Engineer: The surface this nanobody covers is a mostly helical patch on a bacterial organic hydroperoxide resistance transcriptional regulator.

The target sequence is: MKTDERFIFLIGQARSRLFARLDQSLIDAAGITAAQARALYYLLTNDGCPTGDLSRALALDKSAATGLIDRLEDKGLVARRAVSSDRSSIGVFLTESGRNAARICLGVTKKLNDTLKEGLSREEIDVFSRVLKKIIRRVSI

The starting nanobody is: QVQLVETGGGLVQPGGSLRLSCTASGFTFSNKFATWYRQAPGKQRELVAVIAINGSYTNYTDSVRGRFTISRDNTKNMVYLQMNSLKPEDTAVYYCNVNSLTSWGQGTQVTVSS

In silico complex, binder last:
């Protein structure tokens, strides 16, 4: 049995299933996708940022980022406003509902992550985390 | 027209219990996460509790954790706040709200006094 094939295959399957579960859990809990939740997380510490900053943070092109922001604004979770010191600049701001949505999404994500750890020892968790970090460093170019 | 109606407030002795209800007209709660807020005289409105659309996650401000329980019944379009072990500092007007809604109901007064 080839060890490297098992890692690539197992990690790929785990990622695919975890991402699908996370996305569905966030839709069911807060009515937004995981991508939309990531935008809200960024705004928790970068409230009022330009749309370009959000686009870069999410690794989206300008059109995709604009569409995502449009959908969040339609849901009342963000608002686009002119920056008061520069009328030509548009900032993306969290609404109070957007902050509450982010809180829900963080909580749901934590619960899912805690569920994954059930039945694992502290040692198993630590070893697994270290192995994943090593893999990430090895394949980063 | 979208309206929120809070009910169930009243005067209660310390250590007592109340159950607040929130109903909506003009929309449904079933696709919206919900919140309870409160506002004491001379203070800003503060978050009390939040509940996910599907009820899978709840959270509370520290001062009420373990005493208050937020819940929902999506089939009845209702959101609730069960308040146990009430203290004088819980005295406030209580409001419900949902994501994206910018208007507020009249609220329901809760007064905890001996």
């Amino acid at each position: 049995m080839k060890t490297d094939e098992r890692f690539i295959f197992l990690i790929g399957q785990a990622r695919s299933r975890l991402f699908a579960r996370l996305d569905q859990s966030l839709i069911d809990a807060a009515g937004i996708t995981a991508a939309q939740a990531r935008a809200l997380y960024y705004l928790l510490t970068n409230d009022g940022c330009p749309t370009g900053d959000l686009s870069r943070a999410l690794a989206l092109d300008k059109s995709a980022a604009t569409g995502l922001i449009d959908r969040l604004e339609d849901k009342g979770l963000v608002a686009r406003r002119a920056v008061s010191s520069d009328r030509s600049s548009i900032g993306v701001f969290l609404t109070e509902s957007g902050r509450n949505a982010a809180r829900i999404c963080l909580g749901v994500t934590k619960k899912l992550n805690d569920t994954l750890k059930e039945g694992l020892s502290r040692e198993e968790i630590d070893v697994f985390s270290r192995v994943l970090k090593k893999i990430i460093r090895r394949v980063s170019i | 027209q979208v309206q929120l109606v809070e009910t169930g407030g009243g005067l209660v002795q310390p250590g007592g219990s109340l159950r607040l209800s929130c109903t909506a007209s003009g929309f449904t709660f079933s696709n919206k996460f919900a919140t309870w807020y409160r506002q004491a005289p001379g203070k800003q409105r503060e978050l009390v509790a939040v509940i996910a659309i599907n009820g899978s996650y709840t959270n509370y401000t520290d001062s009420v954790r373990g005493r208050f329980t937020i819940s929902r019944d999506n089939t009845k379009n209702m959101v609730y706040l069960q308040m146990n072990s009430l203290k004088p500092e819980d005295t406030a007007v209580y409001y419900c709200n949902v994501n994206s809604l910018t208007s507020w109901g009249q609220g329901t007064q809760v007064t905890v006094s001996s």

How does it sit there?

Analyst: CDR1, CDR3 and nearby framework meet the target around E96 to I104, while CDR2 spans from target D28 and A29 to K111. Numbering is sequential along each chain, not an antibody scheme. All structures and binding outcomes here are computed, and none has been measured.

Engineer: Binder A52 in CDR2 rests against target A29. Does A52->G gain or lose affinity?

Analyst: It loses predicted affinity, so A52 stays. Glycine hardly reaches target A29, and binder S56 loses its backbone hydrogen bond to target K111. Removing the methyl group probably leaves a gap and loosens the loop.

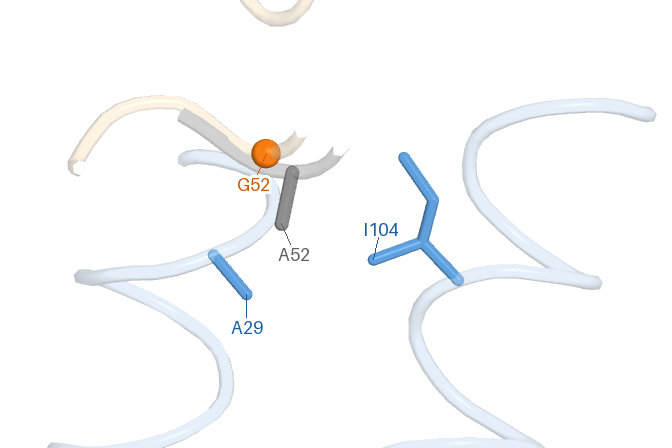
A52->G near target A29 and I104, with the old side chain gray, the new one orange and target residues blue. In every panel, a dashed line is a polar contact in that particular model; the text counts only contacts that most of the models share.

Engineer: Binder F33 in CDR1 contacts target S97, N100, A101 and I104. Is the F33->P variant a stronger or weaker binder?

Analyst: A weaker one in the prediction, so it is dropped. Proline keeps only target I104, and its short ring likely cannot cover this stretch of helix.

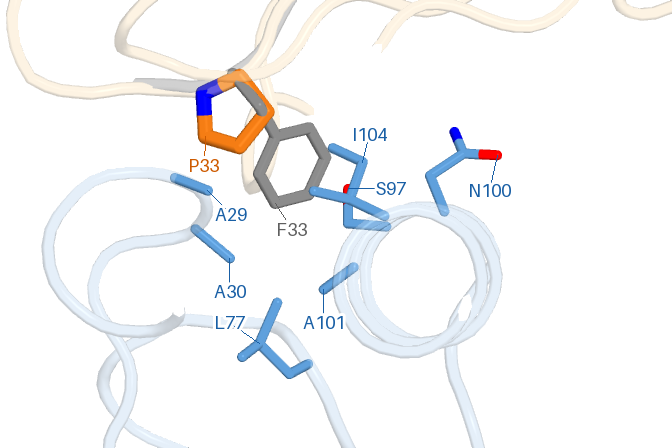
F33->P near target S97, N100, A101 and I104.

Engineer: Take F33->W at that position with N54->S in CDR2, where the asparagine touches target D28. Is the pair deleterious?

Analyst: Yes, severely so in the model, and neither is kept. No reliable pose emerges. Tryptophan may be too bulky, but the serine's effect cannot be separated.

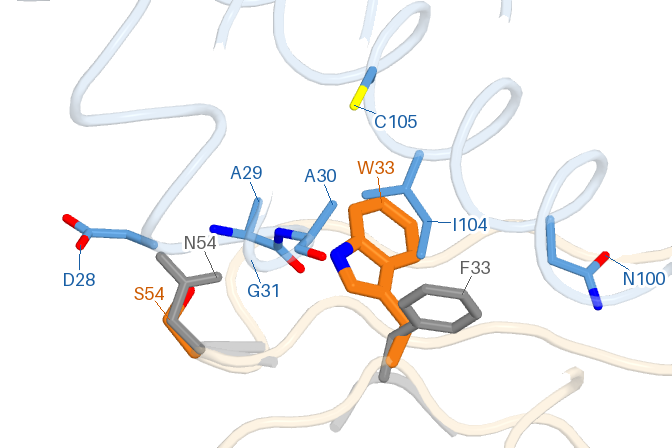
F33->W and N54->S overlaid on the earlier design's pose, near target D28, A29, N100 and I104.

Engineer: Binder Y57 in CDR2 lies on target I104 and G107, and binder S100 in CDR3 has a backbone hydrogen bond to target S97. Do Y57->M and S100->T improve complementarity?

Analyst: No, predicted binding worsens, and the starting design stands. Methionine adds target V108 and K111. Threonine only grazes target K75, and the backbone bond to S97 now comes from binder N99. Losing the flat aromatic ring or shifting CDR3 could each be the cost.

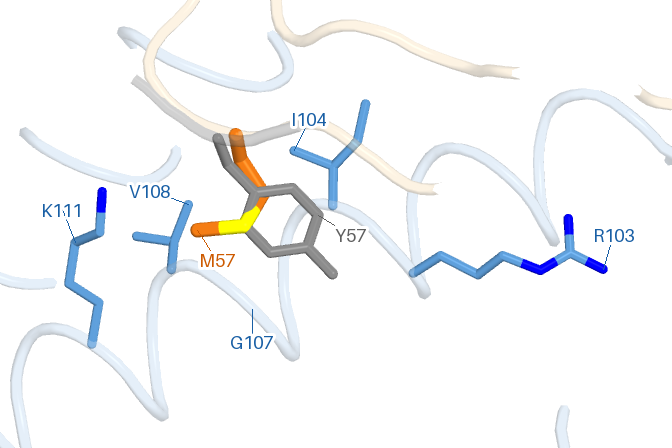
Y57->M near target I104, G107, V108 and K111.

Engineer: In CDR2, I53 touches target A29 and A30 and shares a backbone hydrogen bond with A29, while S56 bonds to target K111. What do I53->Q and S56->N do to affinity?

Analyst: Computed affinity falls sharply, so both are discarded. The variant has no dependable pose. Polar glutamine may suit the target's alanines poorly, though the asparagine could also contribute.

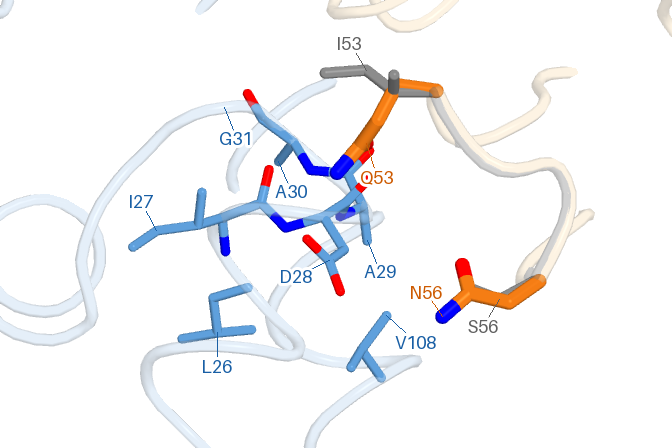
I53->Q and S56->N overlaid on the earlier design's pose, near target D28, A29 and A30.

Engineer: Binder A52 and I53 both lean on target A29. Do A52->S and I53->L make a stronger or weaker binder?

Analyst: A much weaker one by prediction, and the pair is set aside. Yet serine adds target I104, and leucine keeps the backbone bond and both alanines while reaching target D28. These contacts don't explain the drop.

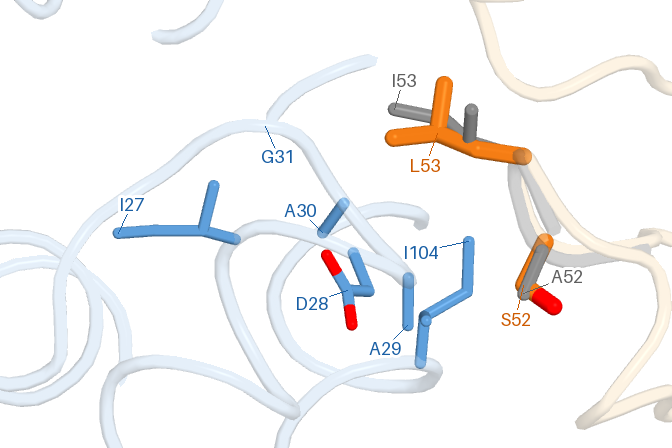
A52->S and I53->L near target D28, A29, A30 and I104.

Engineer: Binder V50 in CDR2 touches target I104. Is V50->I deleterious when combined with A52->S beside target A29?

Analyst: No, the pair is predicted to be advantageous and becomes the working design. Isoleucine reaches target N100 as well as I104, and serine touches both A29 and I104. Slightly larger side chains plausibly fill space around I104, though neither earns the credit alone.

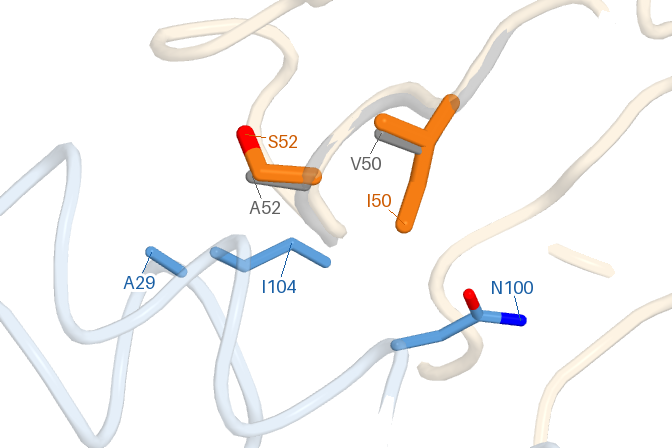
V50->I and A52->S near target A29, N100 and I104.

Engineer: Does I53->L alone improve the fit where isoleucine meets target A29 and A30?

Analyst: No, modelled binding worsens greatly, so I53 stays. Leucine preserves those contacts and the backbone bond. Binder F33 picks up target S97, but binder N54 loses target D28. Isoleucine branches closer to the backbone, which may help hold the loop's shape.

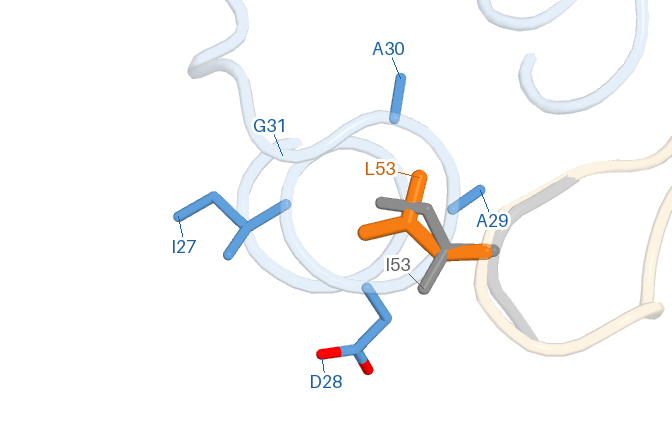
I53->L near target D28, A29 and A30.

Engineer: Binder N59 in CDR2 has no consistent contact with the target. Does N59->W gain or lose affinity?

Analyst: It gains predicted affinity and joins the working design. Tryptophan lies against target R103, binder I50 now reaches R103 too, and binder F33 touches target S97. A broad aromatic ring suits arginine's long chain and flat, charged tip, which likely explains the gain.

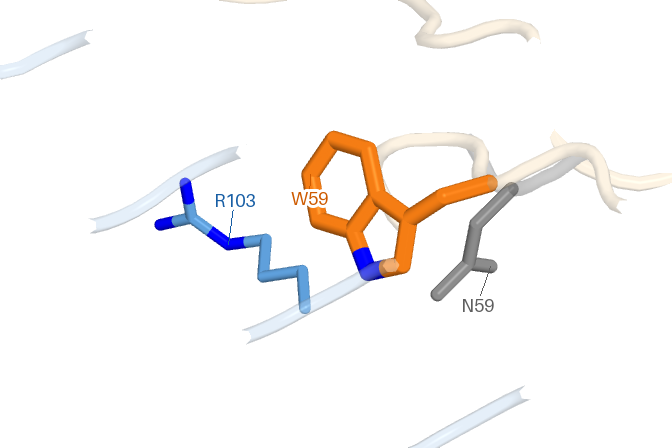
N59->W beside target R103.

Engineer: Binder I53 still meets target A29 and A30, and Y57 now covers target I104, G107 and V108. Is a variant with I53->K and Y57->H stronger or weaker?

Analyst: Weaker, as computed, so neither carries forward. Both new residues keep the old contacts, but binder N54 loses target D28, and binder F33 shifts from target S97 and N100 toward A30. More polar side chains may sit less well on these nonpolar patches.

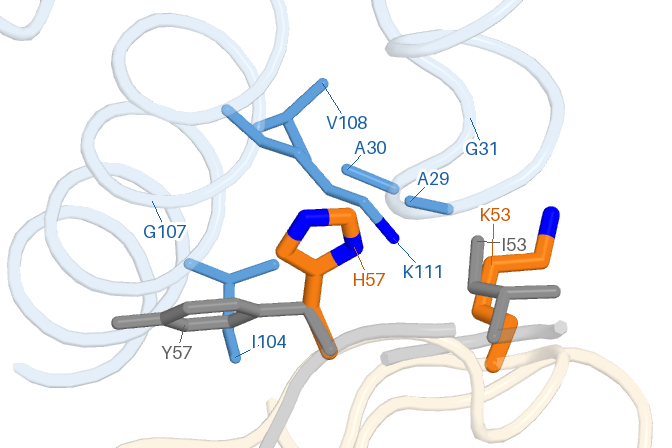
I53->K and Y57->H near target A29, A30, I104, G107 and V108.

Engineer: Binder F33 currently touches target L77, S97, N100, A101 and I104. Is F33->R deleterious?

Analyst: Yes, strongly deleterious in the prediction, and F33 remains. Arginine hydrogen-bonds to target S97 and the A30 backbone, but gives up L77 and N100. Binder S100 loses its bonds to target K75 and S97, although binder N99 gains one to S97. The new bonds probably cannot repay burying a charge and disturbing CDR3.

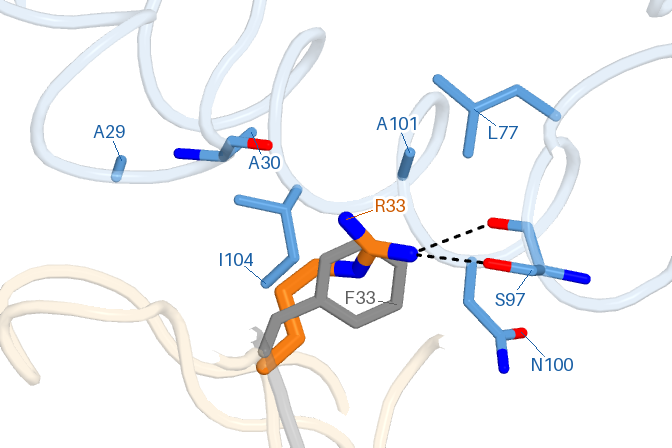
F33->R near target A30, L77, S97, N100, A101 and I104.

Engineer: Consider F33->W at that same site with I50->K, where the isoleucine touches target N100, R103 and I104. Does complementarity improve?

Analyst: No, predicted binding is far worse, and the working design is unchanged. No trustworthy pose is found. Tryptophan might crowd the helix, and lysine would bring a positive charge near target R103.

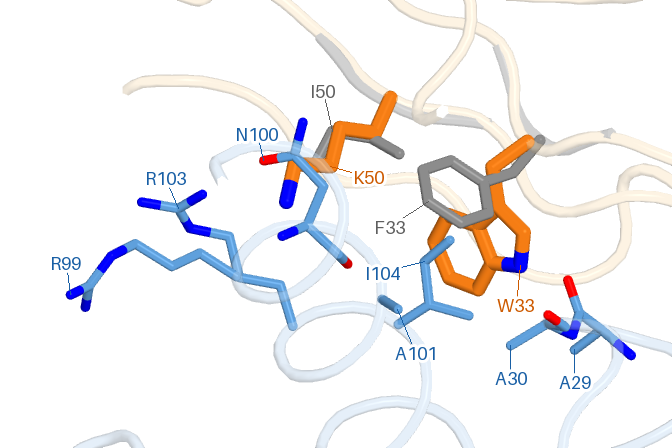
F33->W and I50->K overlaid on the earlier design's pose, near target N100, A101, R103 and I104.

Engineer: With W59 in place, does I53->L gain or lose affinity at that contact with target A29 and A30?

Analyst: It loses affinity in the model, so isoleucine is retained. Leucine keeps the local contacts, and binder Y57 gains target A29. However, binder S52, N54 and S56 lose target I104, D28 and K111 respectively, suggesting that the swap unsettles the surrounding loop.

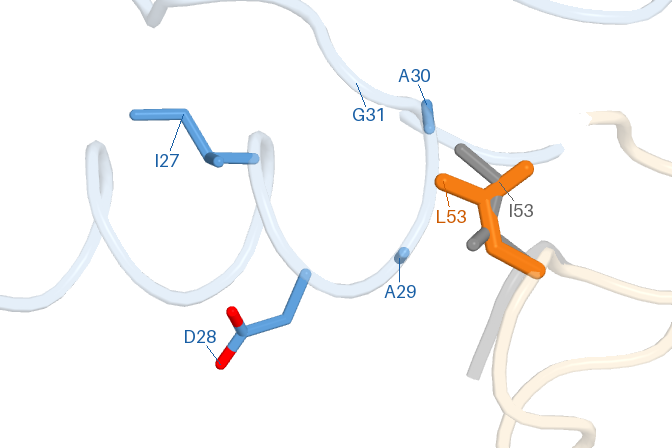
I53->L beside target D28, A29 and A30.

Engineer: Binder F33 spans target L77, S97, N100, A101 and I104, and binder S100 hydrogen-bonds to target S97 and the K75 backbone. Are F33->L and S100->Q together stronger or weaker?

Analyst: Stronger by prediction, and both enter the working design. Leucine keeps target N100, A101 and I104. Glutamine preserves the hydrogen bonds and also presses against target S97, as does binder N99, which bonds to the S97 backbone. Binder Y57 gains target A29, while binder S56 loses its bond to K111. A smaller residue at 33 may let CDR3 settle closer, but the mutations' shares are unknown.

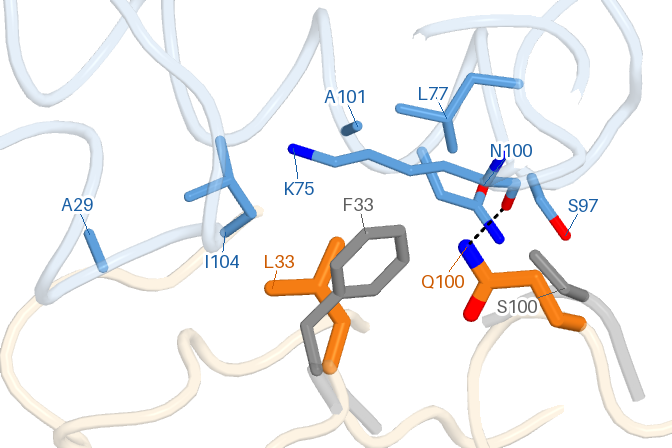
F33->L and S100->Q near target K75, S97, N100, A101 and I104.

Engineer: Binder L33 sits on target N100, A101 and I104, and binder N99 in CDR3 hydrogen-bonds to target N100 and the S97 backbone. Are L33->W and N99->Y deleterious?

Analyst: Yes, heavily so as computed, and both are rejected. No convincing pose results. Tyrosine may disrupt the asparagine's bonds, and every variant with W33 lacks a reliable pose. That suggests crowding, although tryptophan always comes with another mutation.

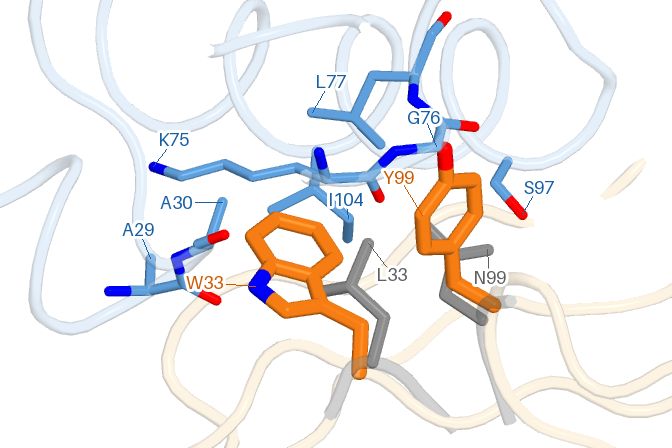
L33->W and N99->Y overlaid on the earlier design's pose, near target K75, L77, S97 and I104.

Engineer: Binder L33 has those same contacts, and Q100 bonds to target K75 and S97. Do L33->F and Q100->P improve complementarity?

Analyst: No, predicted binding worsens, so L33 and Q100 stay. Phenylalanine adds target A30, but proline, lacking a backbone NH and a polar side chain, only brushes K75 and S97. Binder L101 and S56 gain backbone bonds to target S97 and K111, while binder Y57 loses A29, V108 and K111. Losing glutamine's bonds is a plausible cause, though it isn't isolated.

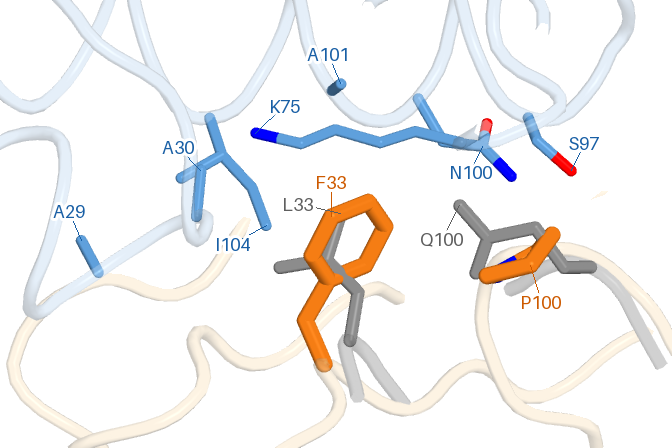
L33->F and Q100->P near target A30, K75, S97, N100 and I104.

Engineer: Which design comes out best overall?

Analyst: The one carrying F33->L, V50->I, A52->S, N59->W and S100->Q. It is predicted to bind far better than the start, with a confidently modelled interface.

Its sequence is: QVQLVETGGGLVQPGGSLRLSCTASGFTFSNKLATWYRQAPGKQRELVAIISINGSYTWYTDSVRGRFTISRDNTKNMVYLQMNSLKPEDTAVYYCNVNQLTSWGQGTQVTVSS

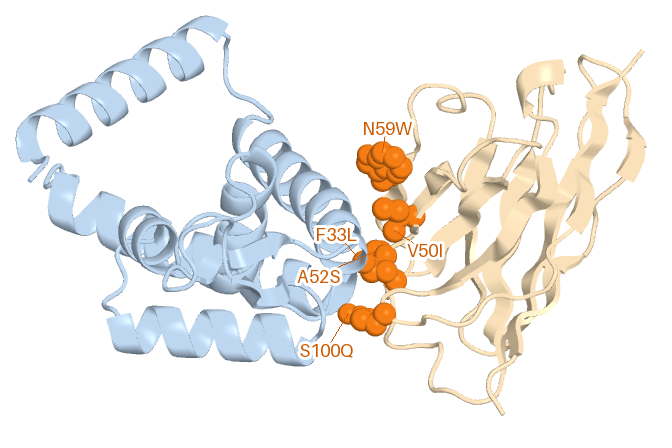
The whole final complex, with the target pale blue, the binder pale orange and side chains that differ from the start as orange spheres.

Engineer: What does this target want from a binder?

Analyst: The predictions favor close, largely nonpolar cover around target I104: leucine at binder 33, isoleucine at 50, a small side chain such as serine at 52, and tyrosine at 57. They favor isoleucine at binder 53, with its backbone bonded to target A29, and tryptophan at 59 joining framework L47 against target R103. At the polar edge, binder Y37, N99 and Q100 supply hydrogen bonds to target E96, N100, S97 and K75.

They disfavor glycine at binder 52, leucine at 53, and proline or arginine at 33. On evidence from paired mutations only, they also discourage tryptophan at 33, lysine at 50, polar residues at 53, methionine or histidine at 57, tyrosine at 99, and threonine or proline at 100.